# Shaping a minibinder against phosphomannomutase

The target was phosphomannomutase from Candidatus Wolfebacteria, possibly a single domain of it: MNTSPFVDEYVSFLNGFLRDDAKTLDVVFDCSSGATGPIMEALREKGKRKKEKREWAILNGQPDGNFPNHAPDPLHAGSLRALQKSVVSNGADIGVIFDADGDRVFFVDDKGRFVDPDVVAYLLLWSLRPNRFVTDAKDGWLVRRQSLDFTRDESLLGAKRIAGKTGHYAMKHAMRKNGAEFGCERSGHYYFKNFFYCDSGIMAAVAVLNALARLPYALSEFVDLLPETYRSPEINVPVSSSIAPAGLFAHIERTYKKDAKAISKIDGIAMDFADPDWWFNVRLSNTESLVRLNVEARDKATYDAQLKKLTTVLKRGIK

The starting design was a 64-residue minibinder: MEEKKEKLMEFFKQFVEQFEELEEKDDDDDEDNEEKEQYLKAIVKFFKKILDDYEEYKEEQKKE

In silico complex, binder last:
């Protein structure tokens, strides 16, 4: 069976979205021995056939269901090591890593540092300039506050964030319902209205390369200009099978409602606060008997205090 | 542009159908191609995912 005509047609489509100035970036791709390898190889070769300078290195480009070099999940311990080293040793502008299926994508800056998905999403918002975009209820401070002072980009002041429920079907549904042009999740999924609302790691990579080509500085410099925040890992608290989640969420709401700037119940409960500036989300796991907590604050004192308080409330409320 | 995207999806559909026809005719005398078989399955899976998303999009257009 000859796959070349089908791959070539898709590559021609993808190449049409790459900016001319993005085609000259030095990029390292790690395809995780998965489905994106053949596509990225062909996309690189298309540049050579058109006599473009396309300085791309491709790691793990051969599909192999045994995943011989690292786990297919980019977030598994050790998965990024080869990409990070290659970016630095090659002097590349950016590293890109796909999961095995090509649904998720993550990035490494020119100094070999993992770039937080919230920073990637913010970069894409800056570049794509959507009127409306969808995120899940646990997206980070940068995306929740993309119109804050540090950006001073008036086009971002007009963008409307819409919180959606976690999961690709719920994200696409929220995008269609709200006319949103873009969607993102911290899990490394990015959704594009202009591609049938499909989440695509390769489309996201192209969009990031286009954004990077427009930046007046390196990706690491962009990352370093953004304000720091204090963010918890996702904290999992076991619950008994007899727990009544509505009572827990009502208790949390009662505890914090007076000070809250905004409350969303689209996926558990998420609450936003302005002064001090922090947010949290508490939700029930879709597949496990767990309550999941995410907390982020602009300052350490608020973070430490609220993380401790929320953890205590959850542990007592579950008993 | 919309027309070009739809033609692309029809082209991918032809590809997946060709693969499914080959699976039905299973010629099990070719064992030296385990790497080629993994390569083919990976590409088919990749395009099938795009097709599934496109079909979902088409169904939503119809308002059910």
């Amino acid at each position: 069976m000859n796959t070349s005509p089908f791959v070539d047609e898709y590559v021609s489509f993808l190449n049409g979205f790459l900016r001319d100035d993005a085609k000259t970036l030095d990029v390292v791709f790690d395809c995780s021995s998965g489905a994106t390898g053949p596509i990225m190889e062909a996309l690189r070769e298309k540049g050579k056939r058109k006599k473009e300078k396309r300085e791309w290195a491709i790691l793990n480009g051969q599909p192999d269901g045994n995943f011989p070099n690292h786990a297919p999940d980019p977030l598994h311990a050790g998965s990024l090591r080869a990409l990070q080293k290659s970016v630095v040793s090659n002097g590349a502008d950016i590293g890109v890593i796909f999961d095995a299926d090509g649904d998720r994508v993550f990035f490494v800056d020119d100094k070999g540092r993992f770039v937080d998905p919230d920073v990637v999403a913010y970069l894409l918002l800056w570049s794509l300039r959507p009127n409306r975009f969808v995120t899940d209820a646990k997206d980070g401070w940068l995306v929740r506050r993309q119109s804050l002072d540090f950006t001073r980009d008036e086009s971002l002041l007009g963008a409307k964030r819409i919180a959606g429920k976690t999961g690709h079907y719920a994200m696409k549904h929220a995008m269609r319902k709200n006319g949103a042009e873009f969607g993102c999740e911290r899990s490394g999924h990015y959704y594009f209205k202009n591609f049938f609302y499909c989440d695509s790691g390769i489309m996201a990579a192209v969009a990031v390369l286009n954004a990077l080509a427009r930046l007046p500085y390196a990706l690491s410099e962009f990352v370093d200009l953004l304000p720091e925040t204090y963010r918890s890992p996702e904290i999992n608290v076991p619950v008994s099978s007899s727990i009544a989640p509505a009572g827990l969420f009502a208790h949390i709401e009662r505890t914090y409602k007076k000070d809250a700037k905004a409350i969303s119940k689209i996926d558990g409960i998420a609450m936003d606060f302005a002064d001090p500036d922090w947010w949290f989300n508490v939700r029930l796991s879709n597949t496990e008997s767990l309550v999941r907590l995410n907390v982020e604050a602009r300052d350490k004192a608020t973070y430490d205090a609220q993380l401790k308080k929320l953890t205590t409330v959850l542990k007592r409320g579950i008993k | 542009m919309e027309e070009k995207k739809e033609k692309l999806m029809e082209f991918f559909k032809q590809f997946v159908e060709q693969f499914e026809e080959l699976e039905e005719k299973d010629d099990d005398d070719d064992e030296d191609n385990e790497e080629k078989e993994q390569y083919l399955k990976a590409i088919v899976k990749f395009f099938k995912k795009i097709l599934d998303d496109y079909e979902e999009y088409k169904e939503e257009q119809k308002k059910e």

The binder laid two helices across a largely hydrophobic site. The target's N-terminal stretch offered Met1, Thr3, Phe6, Val7, Tyr10 and Phe13, flanked by Ala35, Pro38, Ile39 and Pro63 and by a loop bearing Phe195 and Phe196. Its Asp101, Asp103, Asp199, Lys172 and Arg176 formed a charged edge. All structures and effects on binding described here were computed predictions, and none was measured.

## The hydrophobic centre and the charged edge

The first variant combined E34K and F46M in the binder's second helix. Glu34 had no stable partner, while Phe46 rested against target Tyr10, Ala35, Ile39 and Ile202. The modelled interface improved, and this became the working design. Lys34 also stayed free, and Met46 kept target Ala35 and Ile39. Flexible methionine may have fitted better than a rigid ring, although the charge reversal could also have contributed.

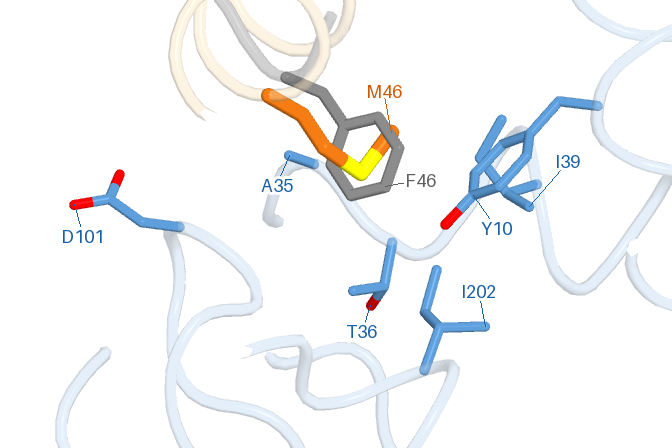
F46M, with the old side chain gray, the new one orange and target residues, including Tyr10, Ala35 and Ile39, blue. Dashes in these pictures mark polar contacts in a single prediction; the text goes by what most predictions agree on, which may be fewer bonds.

Next came L8F, K49E and E56Y. Leu8, in the first helix, touched target Glu9, Tyr10 and Phe13. In the second, Lys49 formed salt bridges with target Asp103 and Asp199, as Glu56 did with target Arg176. Predicted affinity decreased sharply, and the variant was dropped. It could not be placed reliably on the target, so its contacts were unknown. Repulsion between Glu49 and the target's aspartates was a plausible cause, though either new ring might also have interfered.

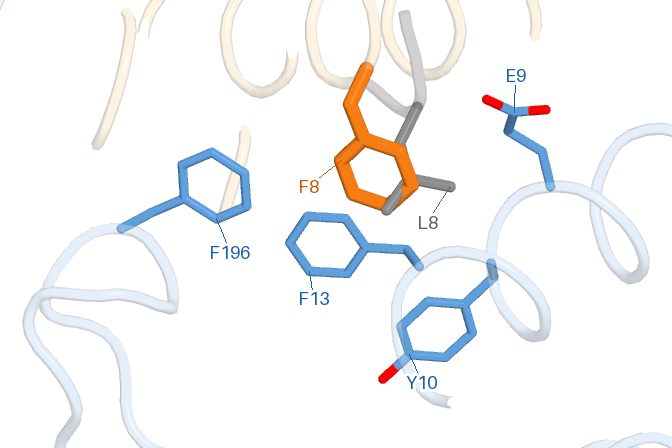
L8F beside target Glu9, Tyr10, Phe13 and Phe196.

## The target's loops

Another variant carried K5Q, F19Y and E60D. Lys5 lay against target Phe13 and Phe196 and hydrogen-bonded to the backbone of Asn194. Binder Phe19 and Glu60 touched target Met1 and Arg176, respectively. The modelled interface was essentially unchanged, and the working design stood. Gln5 and Tyr19 reproduced the old contacts. Asp60 gained a salt bridge to target Arg176 as binder Glu56 lost its own, perhaps an even trade.

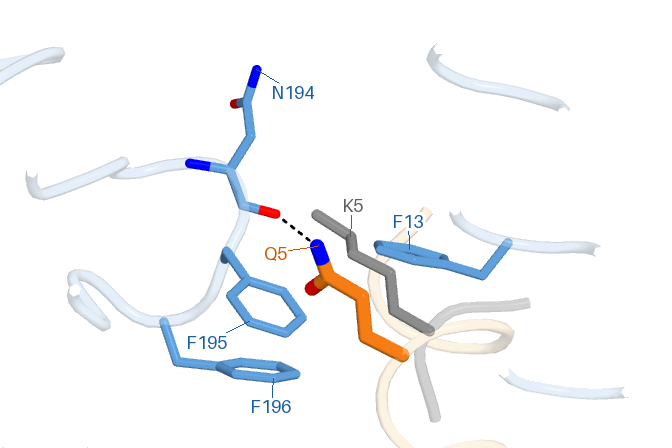
K5Q with target Phe13, Asn194 and Phe196.

L40F and I50V altered the second helix, where Leu40 met target Met1 and Thr3, and Ile50 met target Phe195. The modelled interface deteriorated, so neither was kept. Both new residues retained those partners, and Val50 added target Cys198, leaving the decline unexplained by the contacts.

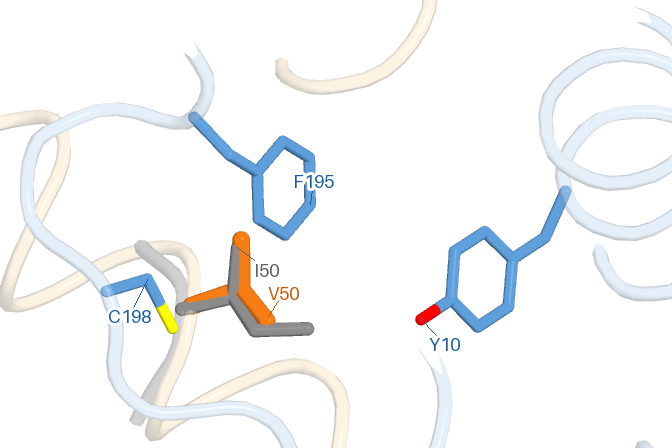
I50V among target Tyr10, Phe195 and Cys198.

F19L and A42V replaced the ring on target Met1 and a small side chain against target Ala35 and Pro63. Predicted affinity decreased, and the pair was discarded. Leu19 only grazed target Met1, Val42 lost target Pro63, and binder Gln38 lost its hydrogen bond to the backbone of target Gly65. Branched valine may have been too bulky here, or position 19 may have needed a ring's reach.

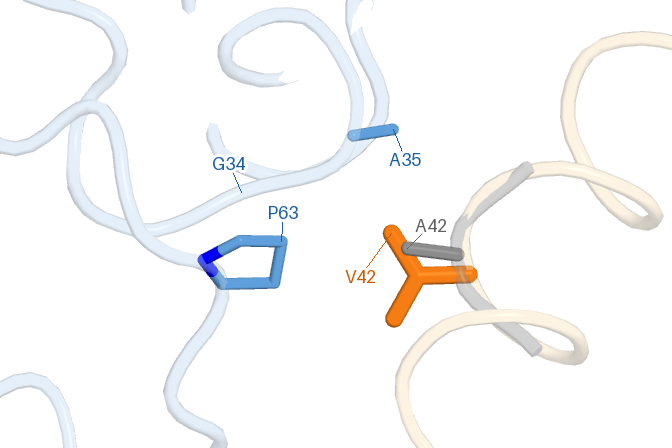
A42V next to target Gly34, Ala35 and Pro63.

## Around target Phe6 and Pro63

The single substitution F11V changed a first-helix residue lying on target Phe6 and Glu9. Predicted affinity increased, and Val11 entered the working design. It kept both partners, although binder Gln14 loosened from target Phe6 and binder Glu56 lost its salt bridge. No new contact explained the gain, but a compact side chain may have been easier to accommodate.

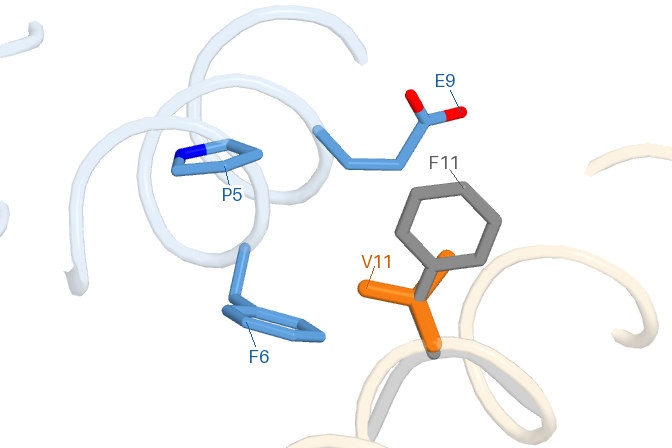
F11V with target Pro5, Phe6 and Glu9.

M1N, Q38D and E56D followed. Of the binder residues replaced, only Gln38 had a steady contact, its hydrogen bond to target Gly65. Predicted affinity stayed about level, and the variant was set aside. Asn1 remained free, Asp38 sat near the like-charged target Asp64, and Asp56 brushed target Arg176. The hydrogen bond therefore seemed dispensable.

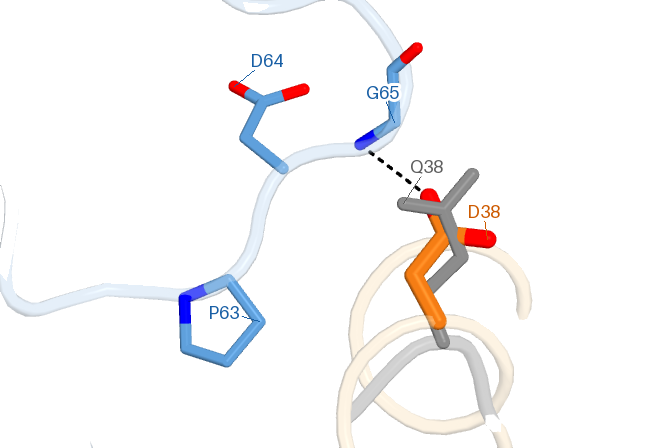
Q38D beside target Pro63, Asp64 and Gly65.

F19Y and Q38D then returned alongside K36E and Y39K. Phe19 and Gln38 still met target Met1 and Gly65, Lys36 had no regular partner, and Tyr39 lay on target Pro38 and Pro63. The modelled interface improved, and all four were carried forward. Tyr19 held target Met1, which Glu36 just reached. Lys39 kept both prolines, Asp38 touched target Pro63 despite nearby Asp64, and binder Glu35 gained a backbone hydrogen bond with target Gln62. Because F19Y and Q38D had appeared in neutral variants, the gain probably involved the other substitutions or the combination.

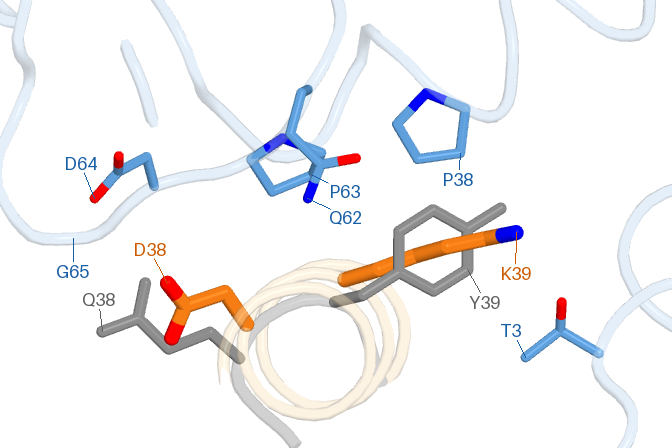
Y39K and Q38D with target Pro38, Gln62, Pro63 and Asp64.

## The binder's connecting loop

D28G replaced a loop aspartate that made no lasting contact with the target. The modelled interface hardly changed, and Asp28 stayed. Glycine found no partner either, presumably because it lay too far from the site.

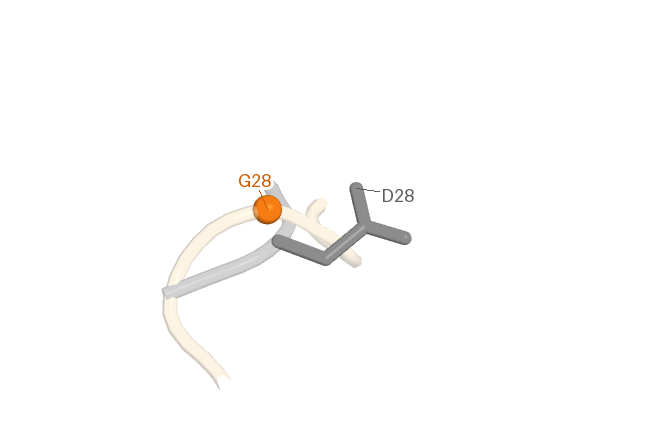
D28G, with no target residue close enough to draw.

## Along the target's N-terminal helix

Q14N, Q18E, E35V and I43F spanned both binder helices. Gln14 skimmed target Phe6, Gln18 touched target Met1 and Phe6, Glu35 engaged target Gln62, and Ile43 met target Thr3 and Pro38. Predicted affinity decreased, leaving the working design in place. Asn14 behaved like its predecessor, while Glu18 lost target Phe6 and Val35 lost target Gln62. Phe43 added target Val7 and Ile39, but its neighbours Ala42 and Met46 lost target Pro63 and Thr36. The ring may have wedged the helix outward, though it was never tested alone.

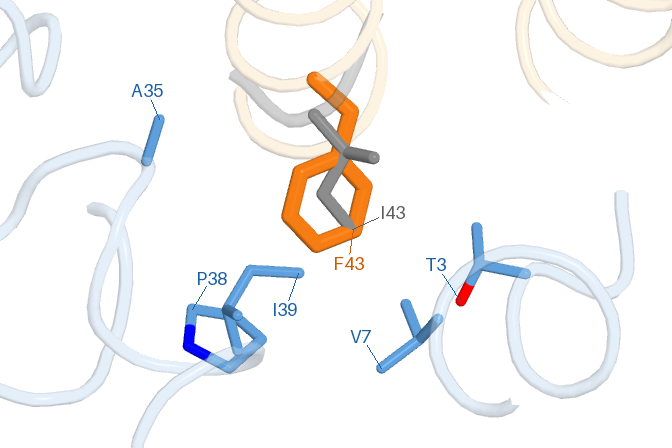
I43F among target Thr3, Val7, Pro38 and Ile39.

With L22F, E35K and L40V, the residues replaced were two leucines on target Met1 and the glutamate at target Gln62. There was little change in predicted affinity, and none was adopted. Phe22 stayed on target Met1, Val40 shifted to target Thr3, and Lys35 had no stable partner. The Gln62 contact was apparently not essential, or new packing elsewhere compensated.

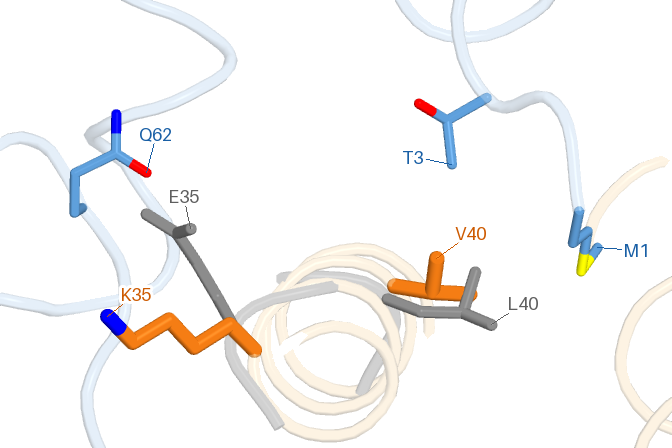
L40V and E35K with target Met1, Thr3 and Gln62.

D38T, F47V and Y54M changed second-helix residues touching target Pro63, Tyr10 and Phe196, respectively. The modelled interface held roughly steady, so the working design remained. Thr38 disengaged, Val47 met target Phe6 instead of Tyr10, and Met54 kept target Phe196. Neither binder ring seemed indispensable when a hydrophobic residue took its place.

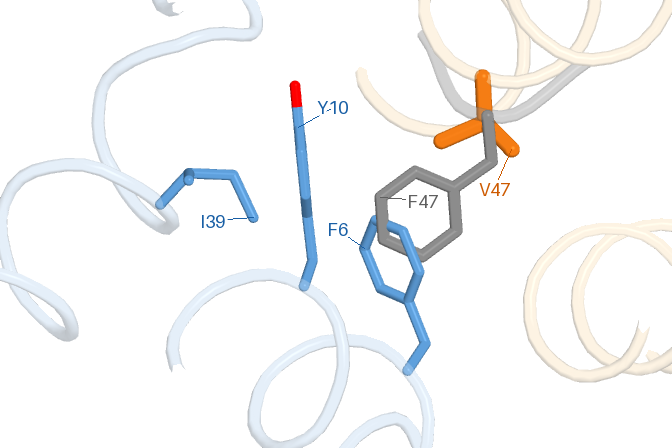
F47V beside target Phe6, Tyr10 and Ile39.

K5I, Q18E and F47W were tried together. Lys5 contacted target Phe13, Phe196 and the Asn194 backbone, Gln18 touched target Met1 and Phe6, and Phe47 rested on target Tyr10. Predicted affinity increased, making this the working design. Ile5 kept both aromatic partners without the hydrogen bond, and Glu18 preserved glutamine's contacts. Trp47 spread across target Phe6, Val7 and Tyr10, while binder Lys39 gained a hydrogen bond to target Thr3. The broad indole and nonpolar isoleucine may both have suited this hydrophobic surface, but their effects could not be separated.

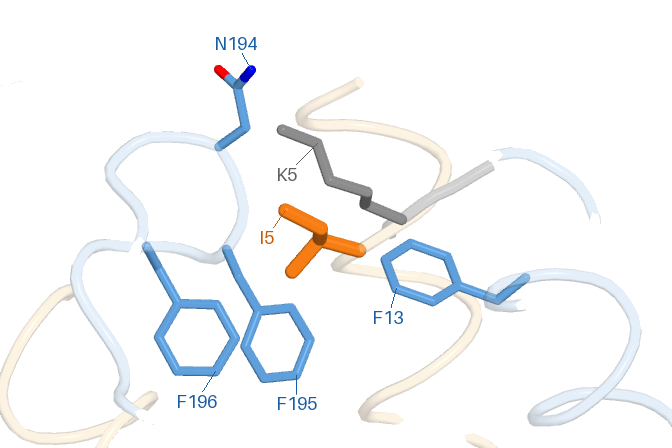
K5I with target Phe13, Asn194 and Phe196.

F15I removed a first-helix ring that lay across target Met1, Thr3 and Phe6. The modelled interface deteriorated, and Phe15 was retained. Ile15 no longer reached target Thr3. Binder Glu18 and Tyr19 also lost packing, and Lys39 lost its hydrogen bond, suggesting that the ring helped seat this whole patch.

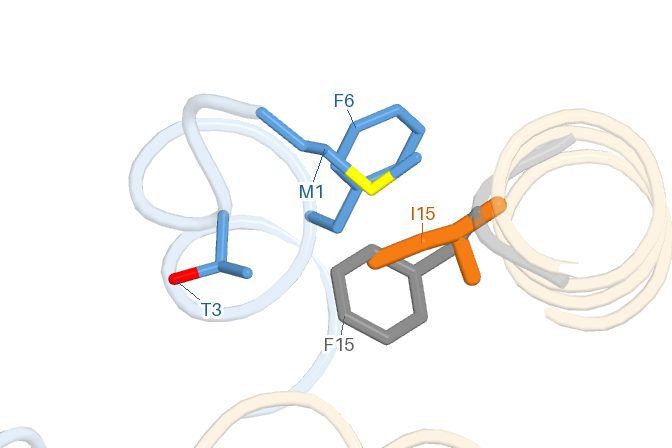
F15I beside target Met1, Thr3 and Phe6.

## The whole interface

The best design overall was: MEEKIEKLMEVFKQFVEEYEELEEKDDDDDEDNKEEEDKLKAIVKMWKKILDDYEEYKEEQKKE

It carried K5I, F11V, Q18E, F19Y, E34K, K36E, Q38D, Y39K, F46M and F47W. Its interface was modelled with confidence and had improved greatly over the start.

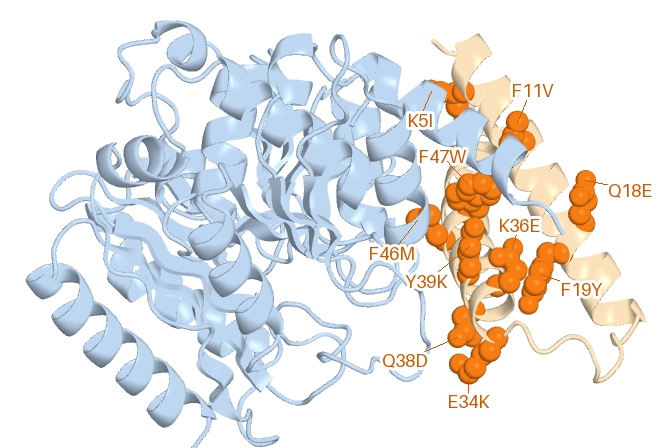
The final complex, with the target pale blue, the binder pale orange and side chains that differ from the start as orange spheres.

The predictions favored a hydrophobic binder face over the target's N-terminal helix. Single substitutions gave the clearest evidence, supporting a ring at binder position 15 and compact valine at 11. Grouped substitutions supported isoleucine at 5, an aromatic at 19, lysine at 39, methionine at 46 and tryptophan at 47. Binder Leu8 and Phe12 covered target Tyr10, while binder Ile50, Tyr54 and Tyr57 covered the aromatic loop. At the charged edge, binder Lys45 and Lys49 paired with target aspartates, and binder Asp53 and Glu56 with target Lys172.

The predictions argued against isoleucine at binder position 15 and, more tentatively, against an acid at 49, extra bulk at 42 or 43, and L40F combined with I50V. Overall, they favored side chains matched to the local space and charge, and an added contact alone was a poor guide to predicted affinity.